Helical minibinder variants against a Bacillaceae adenylate kinase

The target is adenylate kinase from Bacillaceae.

Target sequence: MFRKKESINSKRIHIIGSVASGKSTLARKLSDDMNIAYYELDNIMWERREKGDRRRSEEERTAILHSIVYQESWIVEGVHHQEWMRESLEQSDLIILLDTPKQKRTFRIIKRFIEEKAGIKKGNYKQTLRMLMKMFEWSRRFENEEKETILRLLKPYHSKVKIMKS

Starting binder sequence: QSPAERRRRRRIRRVLARILEELLQMMRNARNRATFRQYRRIYAAFLKLLPRVDPGFARFYRRFRRQARRQQRYFQRRRRQ

Backbone model:
Amino acid sequence: MFRKKESINSKRIHIIGSVASGKSTLARKLSDDMNIAYYELDNIMWERREKGDRRRSEEERTAILHSIVYQESWIVEGVHHQEWMRESLEQSDLIILLDTPKQKRTFRIIKRFIEEKAGIKKGNYKQTLRMLMKMFEWSRRFENEEKETILRLLKPYHSKVKIMKS
Amino acid sequence: QSPAERRRRRRIRRVLARILEELLQMMRNARNRATFRQYRRIYAAFLKLLPRVDPGFARFYRRFRRQARRQQRYFQRRRRQ
């Protein structure tokens, strides 16, 4: 029996979600299913370099984002809700807010950490208690501080916002 | 119930115990209240979700809850000195 799933026929999709919300997984799945390129906002925010990531200027970020969001199809995912990414919201056909419950996100963070430490899943060796602390704080900040701001920013786009609890 | 699943659960339990003990040590060695509270929150989150990860862990869970309270008292006593 196939589970009934909402049909996604949009071609320009912006996905917003916290750490451990499932936003990267959703972006990859949609990209594969629809044959549409996806872009991580973090890779626009930061230039990835071997000697250390460089934070791009607002002009650089805006130019890169502009080159993407005026294409016929694209998927963008991230936690960011700053001015430089507004054009992505405006040019999108669909905005997905992944409102995964805090408890579920917390469970995912903990489960992954345990499995990587136990050697059950392959991960990098930098799964430390310090990194775990950061992920917890990012999840808490999203839930307690950032989500309300994001919802306010999305009000003008209400007709194209879909809230999902992945 | 397979032998492989039982070995996997034992490995998870050992790792989990080590993580909890390490967190207790971090609370014990915390230099300020903010850092102590940070480790305590993570520790509490682990304890809260343990029944979902391993339902048979109830007795082990109670032991670690008691230890967290001991570290709280130790930190408060040390701070006052």
């Amino acid at each position: 029996m196939f589970r009934k799933k909402e049909s996604i026929n949009s071609k320009r999709i912006h996905i917003i979600g916290s750490v451990a919300s499932g936003k990267s997984t959703l972006a990859r799945k949609l990209s594969d299913d629809m044959n549409i390129a996806y872009y991580e906002l973090d890779n626009i925010m930061w230039e990835r370099r071997e000697k250390g990531d460089r934070r791009r200027s607002e002009e650089e970020r805006t130019a890169i984002l502009h080159s993407i969001v005026y294409q016929e199809s694209w998927i963008v995912e991230g936690v960011h809700h700053q001015e430089w990414m507004r054009e992505s919201l405006e040019q999108s056909d669909l905005i997905i807010l992944l409102d995964t419950p805090k408890q579920k996100r917390t469970f995912r963070i903990i489960k992954r950490f345990i499995e990587e430490k136990a050697g059950i899943k392959k991960g990098n060796y930098k799964q430390t208690l310090r990194m775990l602390m950061k992920m917890f704080e990012w999840s808490r900040r999203f839930e307690n501080e950032e989500k309300e701001t994001i919802l306010r920013l999305l009000k003008p786009y209400h007709s194209k916002v879909k809230i999902m609890k992945s | 119930q397979s032998p492989a699943e039982r070995r996997r659960r034992r490995r998870i339990r050992r790792v989990l115990a080590r993580i909890l003990e390490e967190l207790l040590q971090m609370m014990r060695n915390a230099r300020n209240r903010a850092t102590f509270r940070q480790y305590r929150r993570i520790y509490a989150a682990f304890l809260k979700l343990l029944p979902r990860v391993d339902p048979g862990f109830a007795r082990f869970y109670r032991r670690f809850r008691r230890q967290a309270r001991r570290q709280q008292r130790y930190f408060q006593r040390r701070r006052r000195q």

Nothing reported here rests on a binding measurement, and every structure and outcome is a computed prediction.

1. The first design combines three swaps in the binder's second helix: Ile42→Val, Phe46→Tyr and Arg52→Asn. Ile42 rests against the target's Met133 and Phe136, Phe46 against its Ile110, Ile114 and Leu132, and Arg52 against its Phe107. The predicted change in binding is a large decrease from the starting sequence, which remains the working design, the best so far and the basis for the next swaps. The variant cannot be placed reliably on the target, so its contacts are unknown. Two side chains shrink and one gains a hydroxyl, all facing nonpolar target residues, but this design cannot show which change matters.

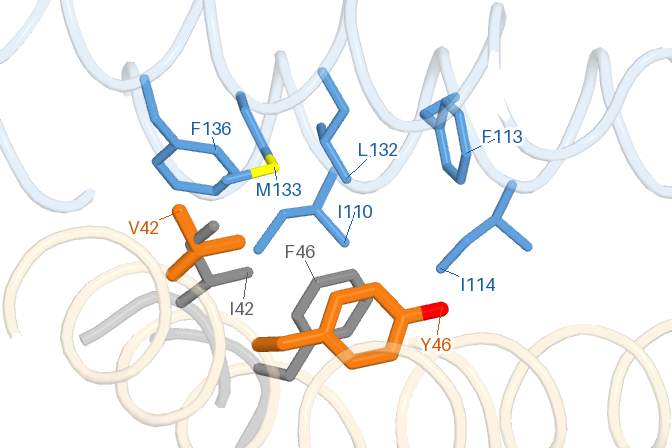
Phe46→Tyr and Ile42→Val, with old side chains in gray, new ones in orange, and target residues including Ile110, Ile114, Leu132, Met133 and Phe136 in blue. The close-ups each come from a single predicted structure, whose polar contacts are dashed; only those that persist from model to model count as bonds in the text.

2. Ile12→Met alters a residue of the binder's first helix that touches Ile120, in a loop of the target. Introduced into this binder, the swap is a predicted setback for binding and is not kept. Met12 contacts the target's Ile114 in place of Ile120. Both side chains are hydrophobic, so shape is the likely issue: compact, branched isoleucine may suit the loop better than long, flexible methionine.

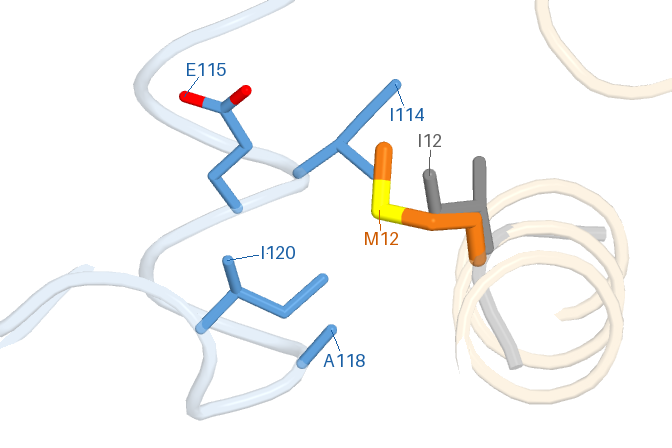
Ile12→Met beside the target's Ile114, Glu115, Ala118 and Ile120.

3. Arg11→Ser changes the neighboring binder position, where arginine lies against the target's Ala118. With serine in place, the target is predicted to be engaged far worse than by the working design, which stands. No dependable arrangement of the complex emerges. The small contact with Ala118 hardly explains so large an effect. Serine also removes a charge and favors a helix less than arginine does, and either could contribute.

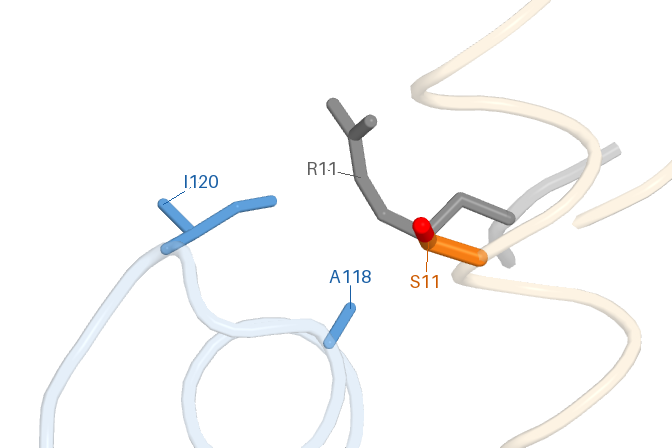
Arg11→Ser near the target's Ala118 and Ile120.

4. Gln76→Lys lies in the binder's third helix, where the glutamine has no lasting contact with the target. The predicted effect on target engagement is an improvement, and the variant becomes the working design. Lys76 also stays clear of the target, so the contacts do not explain the gain. An indirect effect on the binder's own helix is possible.

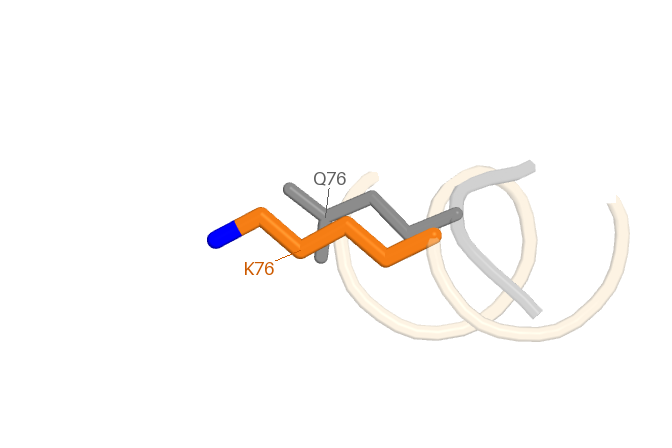
Gln76→Lys, with no target residue close enough to be drawn.

5. Leu23→Phe places an aromatic ring in the binder's first helix, where leucine meets the target's Leu129. Predicted binding falls sharply, and the working design keeps its leucine. The position of the variant on the target is too uncertain for contacts to be assigned. Phenylalanine preserves the hydrophobic character, which suggests that its greater bulk or flat, rigid shape is the difficulty.

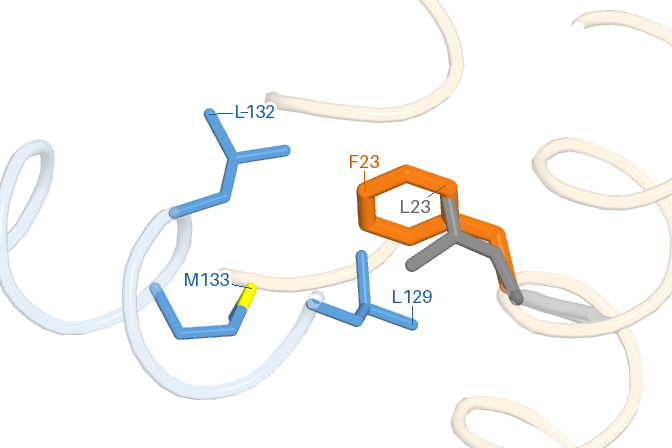
Leu23→Phe with the target's Leu129, Leu132 and Met133.

6. Phe46→Tyr is now made alone, at the binder position that touches the target's Ile110, Ile114 and Leu132. This single swap is a large predicted setback and is discarded. As in design 1, the complex has no well-defined geometry. Tyrosine differs only by a hydroxyl, which probably lacks both room and a hydrogen-bond partner among these aliphatic side chains. The swap could account for the loss in design 1 by itself, though that does not show the other two swaps to be harmless.

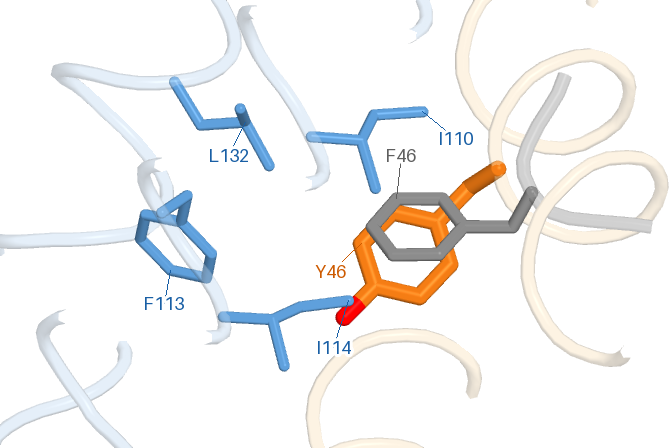
Phe46→Tyr among the target's Ile110, Phe113, Ile114 and Leu132.

7. Leu23→Tyr puts a different aromatic residue at the binder position that contacts the target's Leu129. The target is predicted to be engaged far worse than by the working design, and the swap is dropped. Again the binder finds no reliable placement. Since phenylalanine fares similarly without a hydroxyl, the ring common to both is the more likely cause.

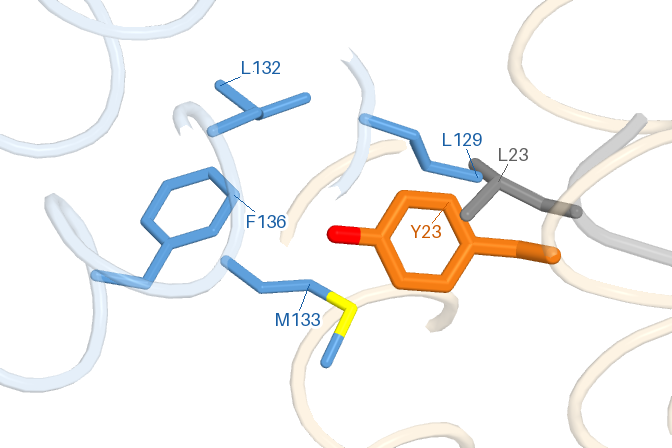
Leu23→Tyr with the target's Leu129, Leu132, Met133 and Phe136.

8. Arg52→Gln shortens and neutralizes the binder side chain that lies against the target's Phe107. Modelled engagement is reduced, so arginine stays. Gln52 makes no persistent contact with the target. Arginine can lay its long stem and flat, charged tip against an aromatic ring, and glutamine probably lacks the reach or the charge to replace that interaction.

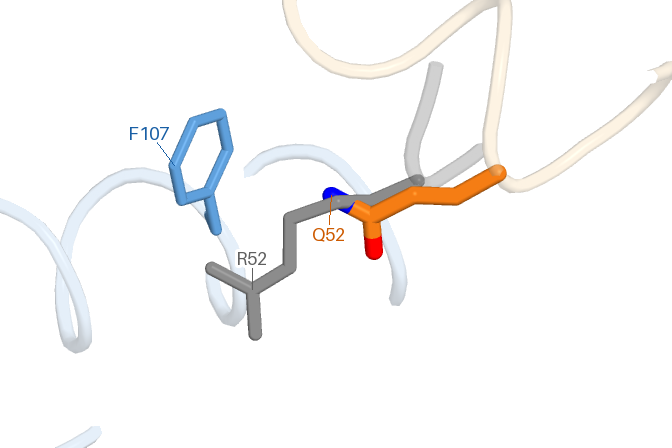
Arg52→Gln beside the target's Phe107.

9. Val15→Ala trims a residue in the binder's first helix that touches the target's Lys117 and Ala118. The predicted change in binding is an increase, and the swap joins Lys76 in the working design. Ala15 keeps both contacts. The binder's Ile19 now reaches Lys117 as well, while its Arg11 loses touch with Ala118. The smaller side chain may let the two helices settle more closely, and alanine also favors a helix more than valine does. The shift at Arg11 suggests that its contact with Ala118 is dispensable.

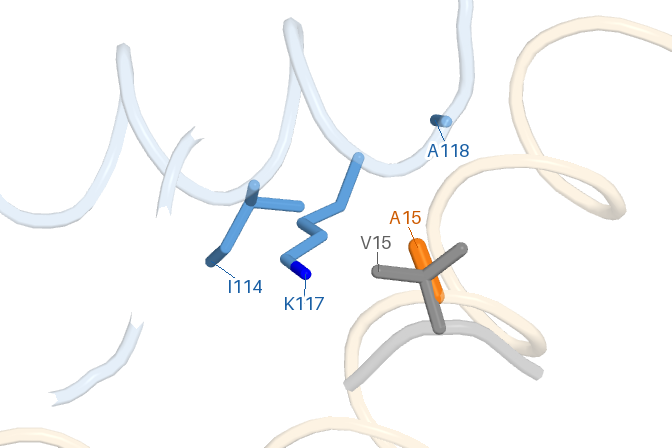
Val15→Ala facing the target's Ile114, Lys117 and Ala118.

10. Leu23→Phe is repeated in the binder that carries Ala15, again replacing a leucine that contacts the target's Leu129. It is a large predicted setback for binding and is not adopted. This time the contacts can be read: Phe23 touches Leu129 and Leu132, and the binder's Met26 gains Leu129. In the binder's second helix, however, Ile42 loses the target's Leu132 and Ala45 loses its Phe136. The ring appears to win local contact at the expense of the neighboring helix's fit.

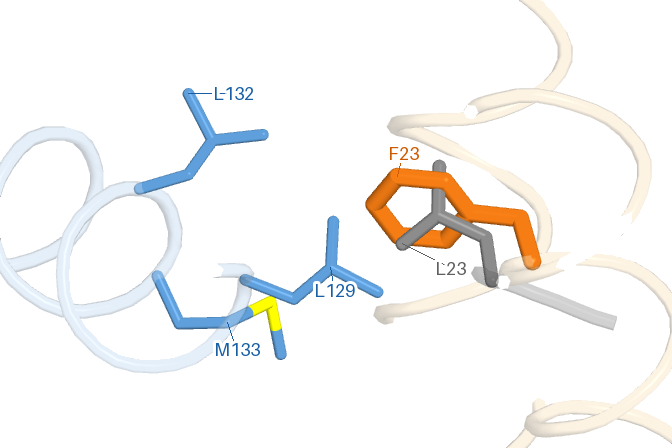
Leu23→Phe in the Ala15 binder, with the target's Leu129, Leu132 and Met133.

11. Leu49→Ala removes most of a side chain in the binder's second helix that touches the target's Thr106, Phe107 and Ile110. With alanine in place, the target is predicted to be engaged about as well as by the working design, which is left unchanged. Ala49 retains Phe107 and Ile110 but not Thr106. The binder's Phe46 gains the target's Phe113 and its Val53 gains Phe107, while Ile42 loses Leu132 and Ala45 loses Phe136. The helix seems to adjust so that gains and losses roughly cancel.

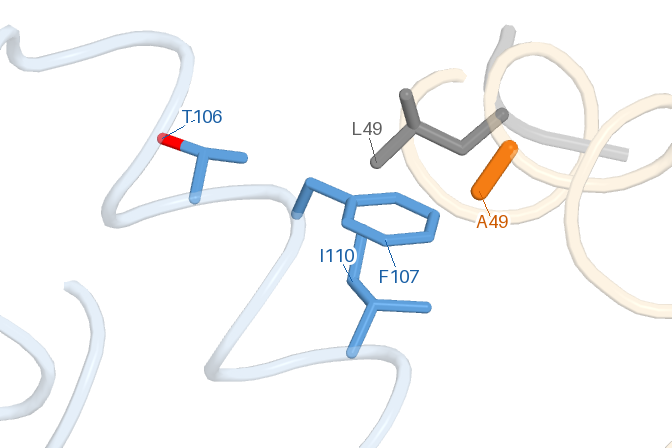
Leu49→Ala with the target's Thr106, Phe107 and Ile110.

12. This design joins Leu23→Phe with Ile42→Ala and Tyr43→Ala. In the working design, Leu23 touches the target's Leu129, Ile42 touches its Leu132, Met133 and Phe136, and Tyr43 has no regular target partner. Predicted engagement is reduced, and none of the swaps is kept. Phe23 stays on Leu129, Ala42 holds only Met133, and Ala43 grazes Leu129. The binder's Glu22 forms a salt bridge with the target's Lys117, and its Met26 and Tyr39 reach Leu129. Against this, the binder's Ile19, Ala45 and Leu49 lose the target's Ile114, Phe136 and Thr106, respectively. The decline is milder than with Phe23 alone in design 10, so the alanines may make room for the ring while giving up hydrophobic contact of their own.

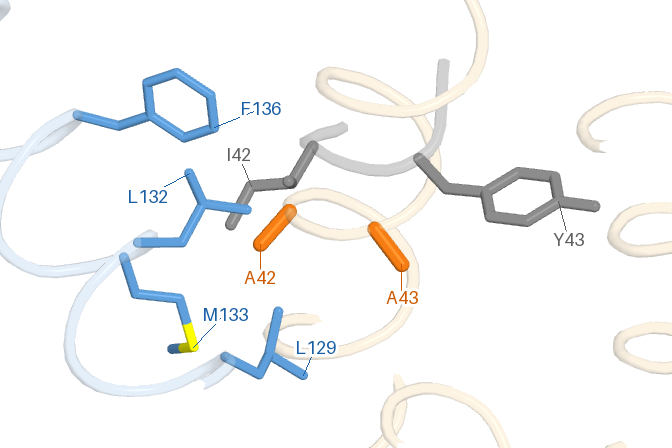
Ile42→Ala and Tyr43→Ala near the target's Leu129, Leu132, Met133 and Phe136.

13. Tyr39→Asp, Arg52→Glu and Val53→Arg change binder residues of the second helix that touch the target's Met133, Phe107 and Ile114, respectively. Computed binding decreases, and the working design stands. Asp39 only brushes Met133, while Glu52 and Arg53 hold no consistent target contact. The binder's Met26 gains Leu129 and Met133 and its Phe46 gains Phe113, but its Ile42, Ala45 and Leu49 lose Leu132, Phe136 and Thr106, respectively. The new charged side chains are probably poor partners for this nonpolar surface, although their individual effects cannot be separated.

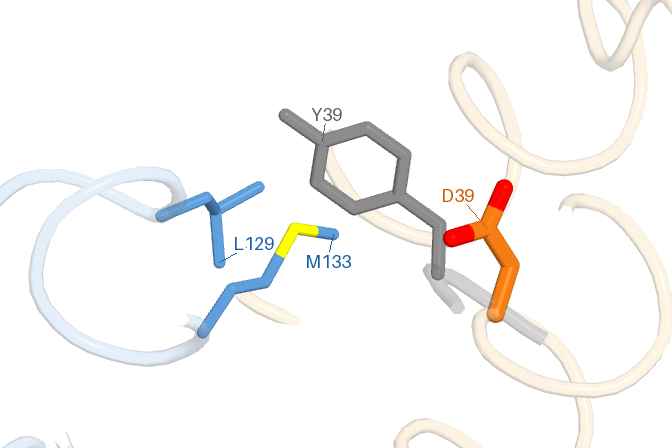
Tyr39→Asp near the target's Leu129 and Met133.

14. Gln38→Arg, Ala45→Leu and Leu49→Ala are made together in the binder's second helix. Gln38 touches the target's Met133, Ala45 its Phe136, and Leu49 its Thr106, Phe107 and Ile110. The combination is a predicted improvement for binding, and all three swaps enter the working design. Arg38 keeps Met133, Leu45 spans Thr106 and Phe136, and Ala49 keeps Phe107 and Ile110. As in design 11, the binder's Phe46 gains Phe113, its Val53 gains Phe107 and its Ile42 loses Leu132. Leu49→Ala alone is about neutral, so the benefit appears to need at least one of the other swaps. Plausibly Leu45 covers the part of the target that Leu49 vacates one helical turn away, but a contribution from Arg38 cannot be excluded.

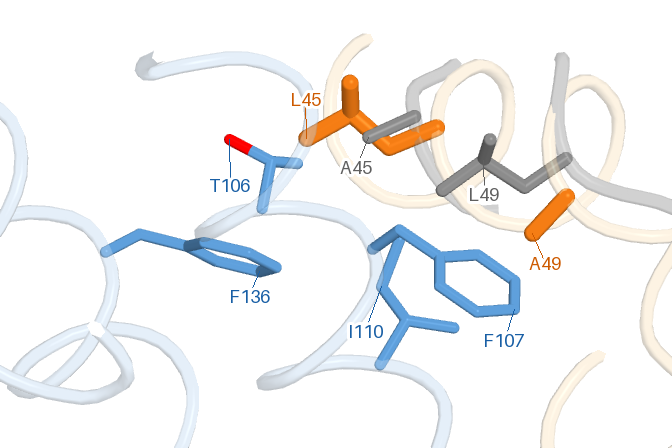
Leu49→Ala and Ala45→Leu with the target's Thr106, Phe107, Ile110 and Phe136.

15. Leu23→Phe is made in the binder with the revised second helix, where leucine still contacts the target's Leu129. The target is predicted to be engaged worse than by the working design, and leucine is retained. Phe23 touches Leu129 and gains no other partner. The penalty is smaller than in designs 5 and 10. The contacts do not explain it, though it is consistent with a site shaped better for leucine than for a ring.

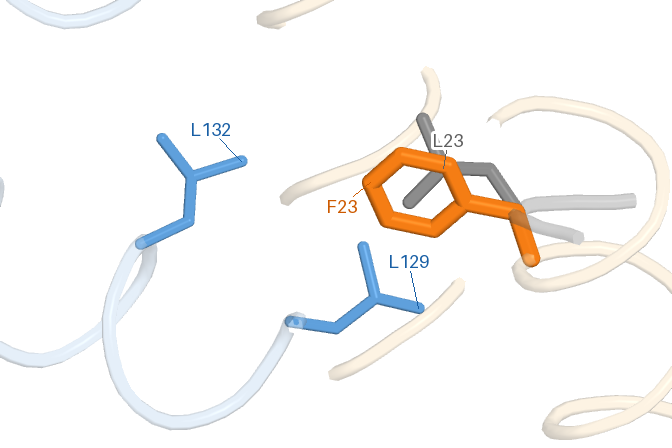
Leu23→Phe in the binder carrying Leu45, with the target's Leu129 and Leu132.

16. Leu16→Ile moves the branch point of a side chain in the binder's first helix that touches the target's Ile114. Predicted engagement is comparable to that of the working design, which keeps Leu16. Ile16 makes the same contact. This position seems to accept either shape of a medium-sized aliphatic residue.

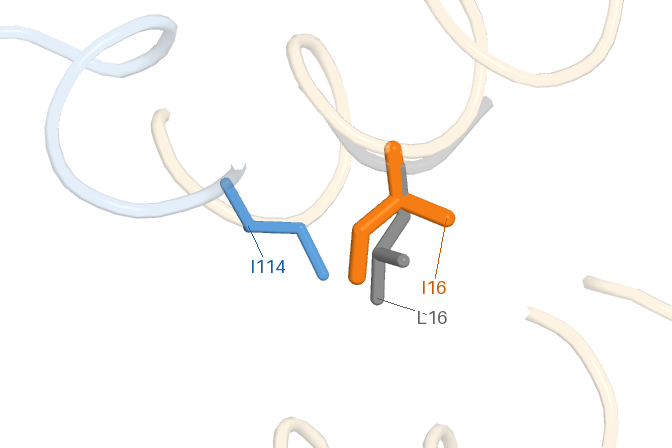
Leu16→Ile beside the target's Ile114.

17. Leu23→Phe is combined with Tyr39→Ala and Arg63→Glu. The binder's Leu23 touches the target's Leu129 and its Tyr39 touches Met133, while Arg63, in the third helix, has no stable target contact. The predicted change in binding is a decrease, and the swaps are set aside. Phe23 now reaches Leu129, Leu132 and Met133, whereas Ala39 and Glu63 have no regular target partner. The binder's Met26 gains Leu129 and Met133 and its Leu45 gains Ile110. However, its Leu16 loses Ile114, and both Ala49 and Arg52 lose Phe107. Tighter contact around Leu129 may pull the binder away from the other end of the site, though no single swap can be held responsible.

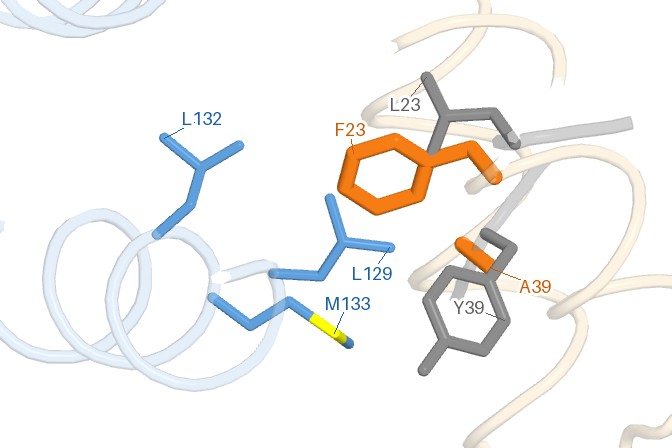
Leu23→Phe and Tyr39→Ala with the target's Leu129, Leu132 and Met133.

The best design overall is design 14, which carries Val15→Ala, Gln38→Arg, Ala45→Leu, Leu49→Ala and Gln76→Lys. It is predicted to bind far better than the starting sequence, and its interface is modelled with confidence.

Final binder sequence: QSPAERRRRRRIRRALARILEELLQMMRNARNRATFRRYRRIYALFLKALPRVDPGFARFYRRFRRQARRQQRYFKRRRRQ

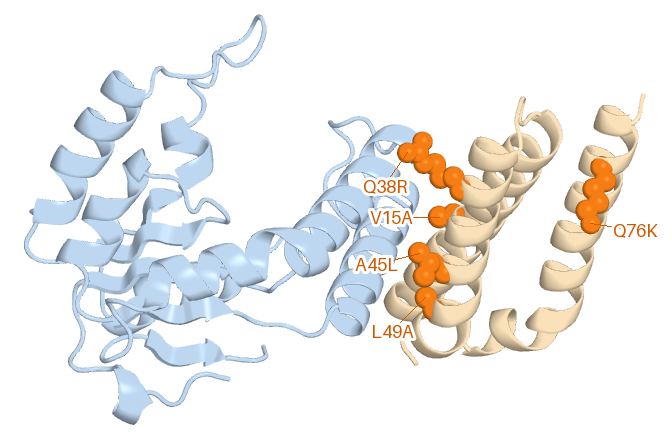
The whole final complex, with the target in pale blue, the binder in pale orange and the side chains that differ from the start as orange spheres.

The predictions favor a binder that covers this largely hydrophobic, helical surface with closely fitted side chains from its first two helices. At the center, the binder's Phe46 meets the target's Ile110, Phe113, Ile114 and Leu132, and the position favors a ring without a hydroxyl. Along the first helix, the preferred binder residues are isoleucine at 12 against the target's Ile120, a small alanine at 15 against Lys117 and Ala118, leucine or isoleucine at 16 against Ile114, and leucine at 23 against Leu129. The binder's Ile19, against Phe113, Ile114 and Lys117, and its Glu22, against Leu129, also contribute contacts. So does its Arg8, which touches Ile120 and forms a salt bridge with the target's Glu115, though close to the like-charged Lys111. None of these three positions is varied here.

Along the second helix, the favored arrangement has the binder's Arg38, Tyr39 and Ile42 on the target's Met133, with Ile42 also reaching Phe136. A large aliphatic residue at 45 covers Thr106 and Phe136, and a small one at 49 meets Phe107 and Ile110. Arginine at 52 lies against Phe107, and valine at 53 against Phe107 and Ile114. Apart from alanine at 49 and arginine at 52, these choices rest on combined swaps and are less certain. Away from the interface, lysine at 76 is favored for reasons the contacts do not reveal.

The predictions argue against an aromatic residue at binder position 23, tyrosine at 46, serine at 11, methionine at 12 and a shorter polar residue at 52. More tentatively, they disfavor cutting back the side chains at 39 and 42 or placing charges at 39 and 53. They favor an even fit across the whole surface, from the target's Phe107 to its Leu129, over added bulk that gains contact in one place and loses it in another.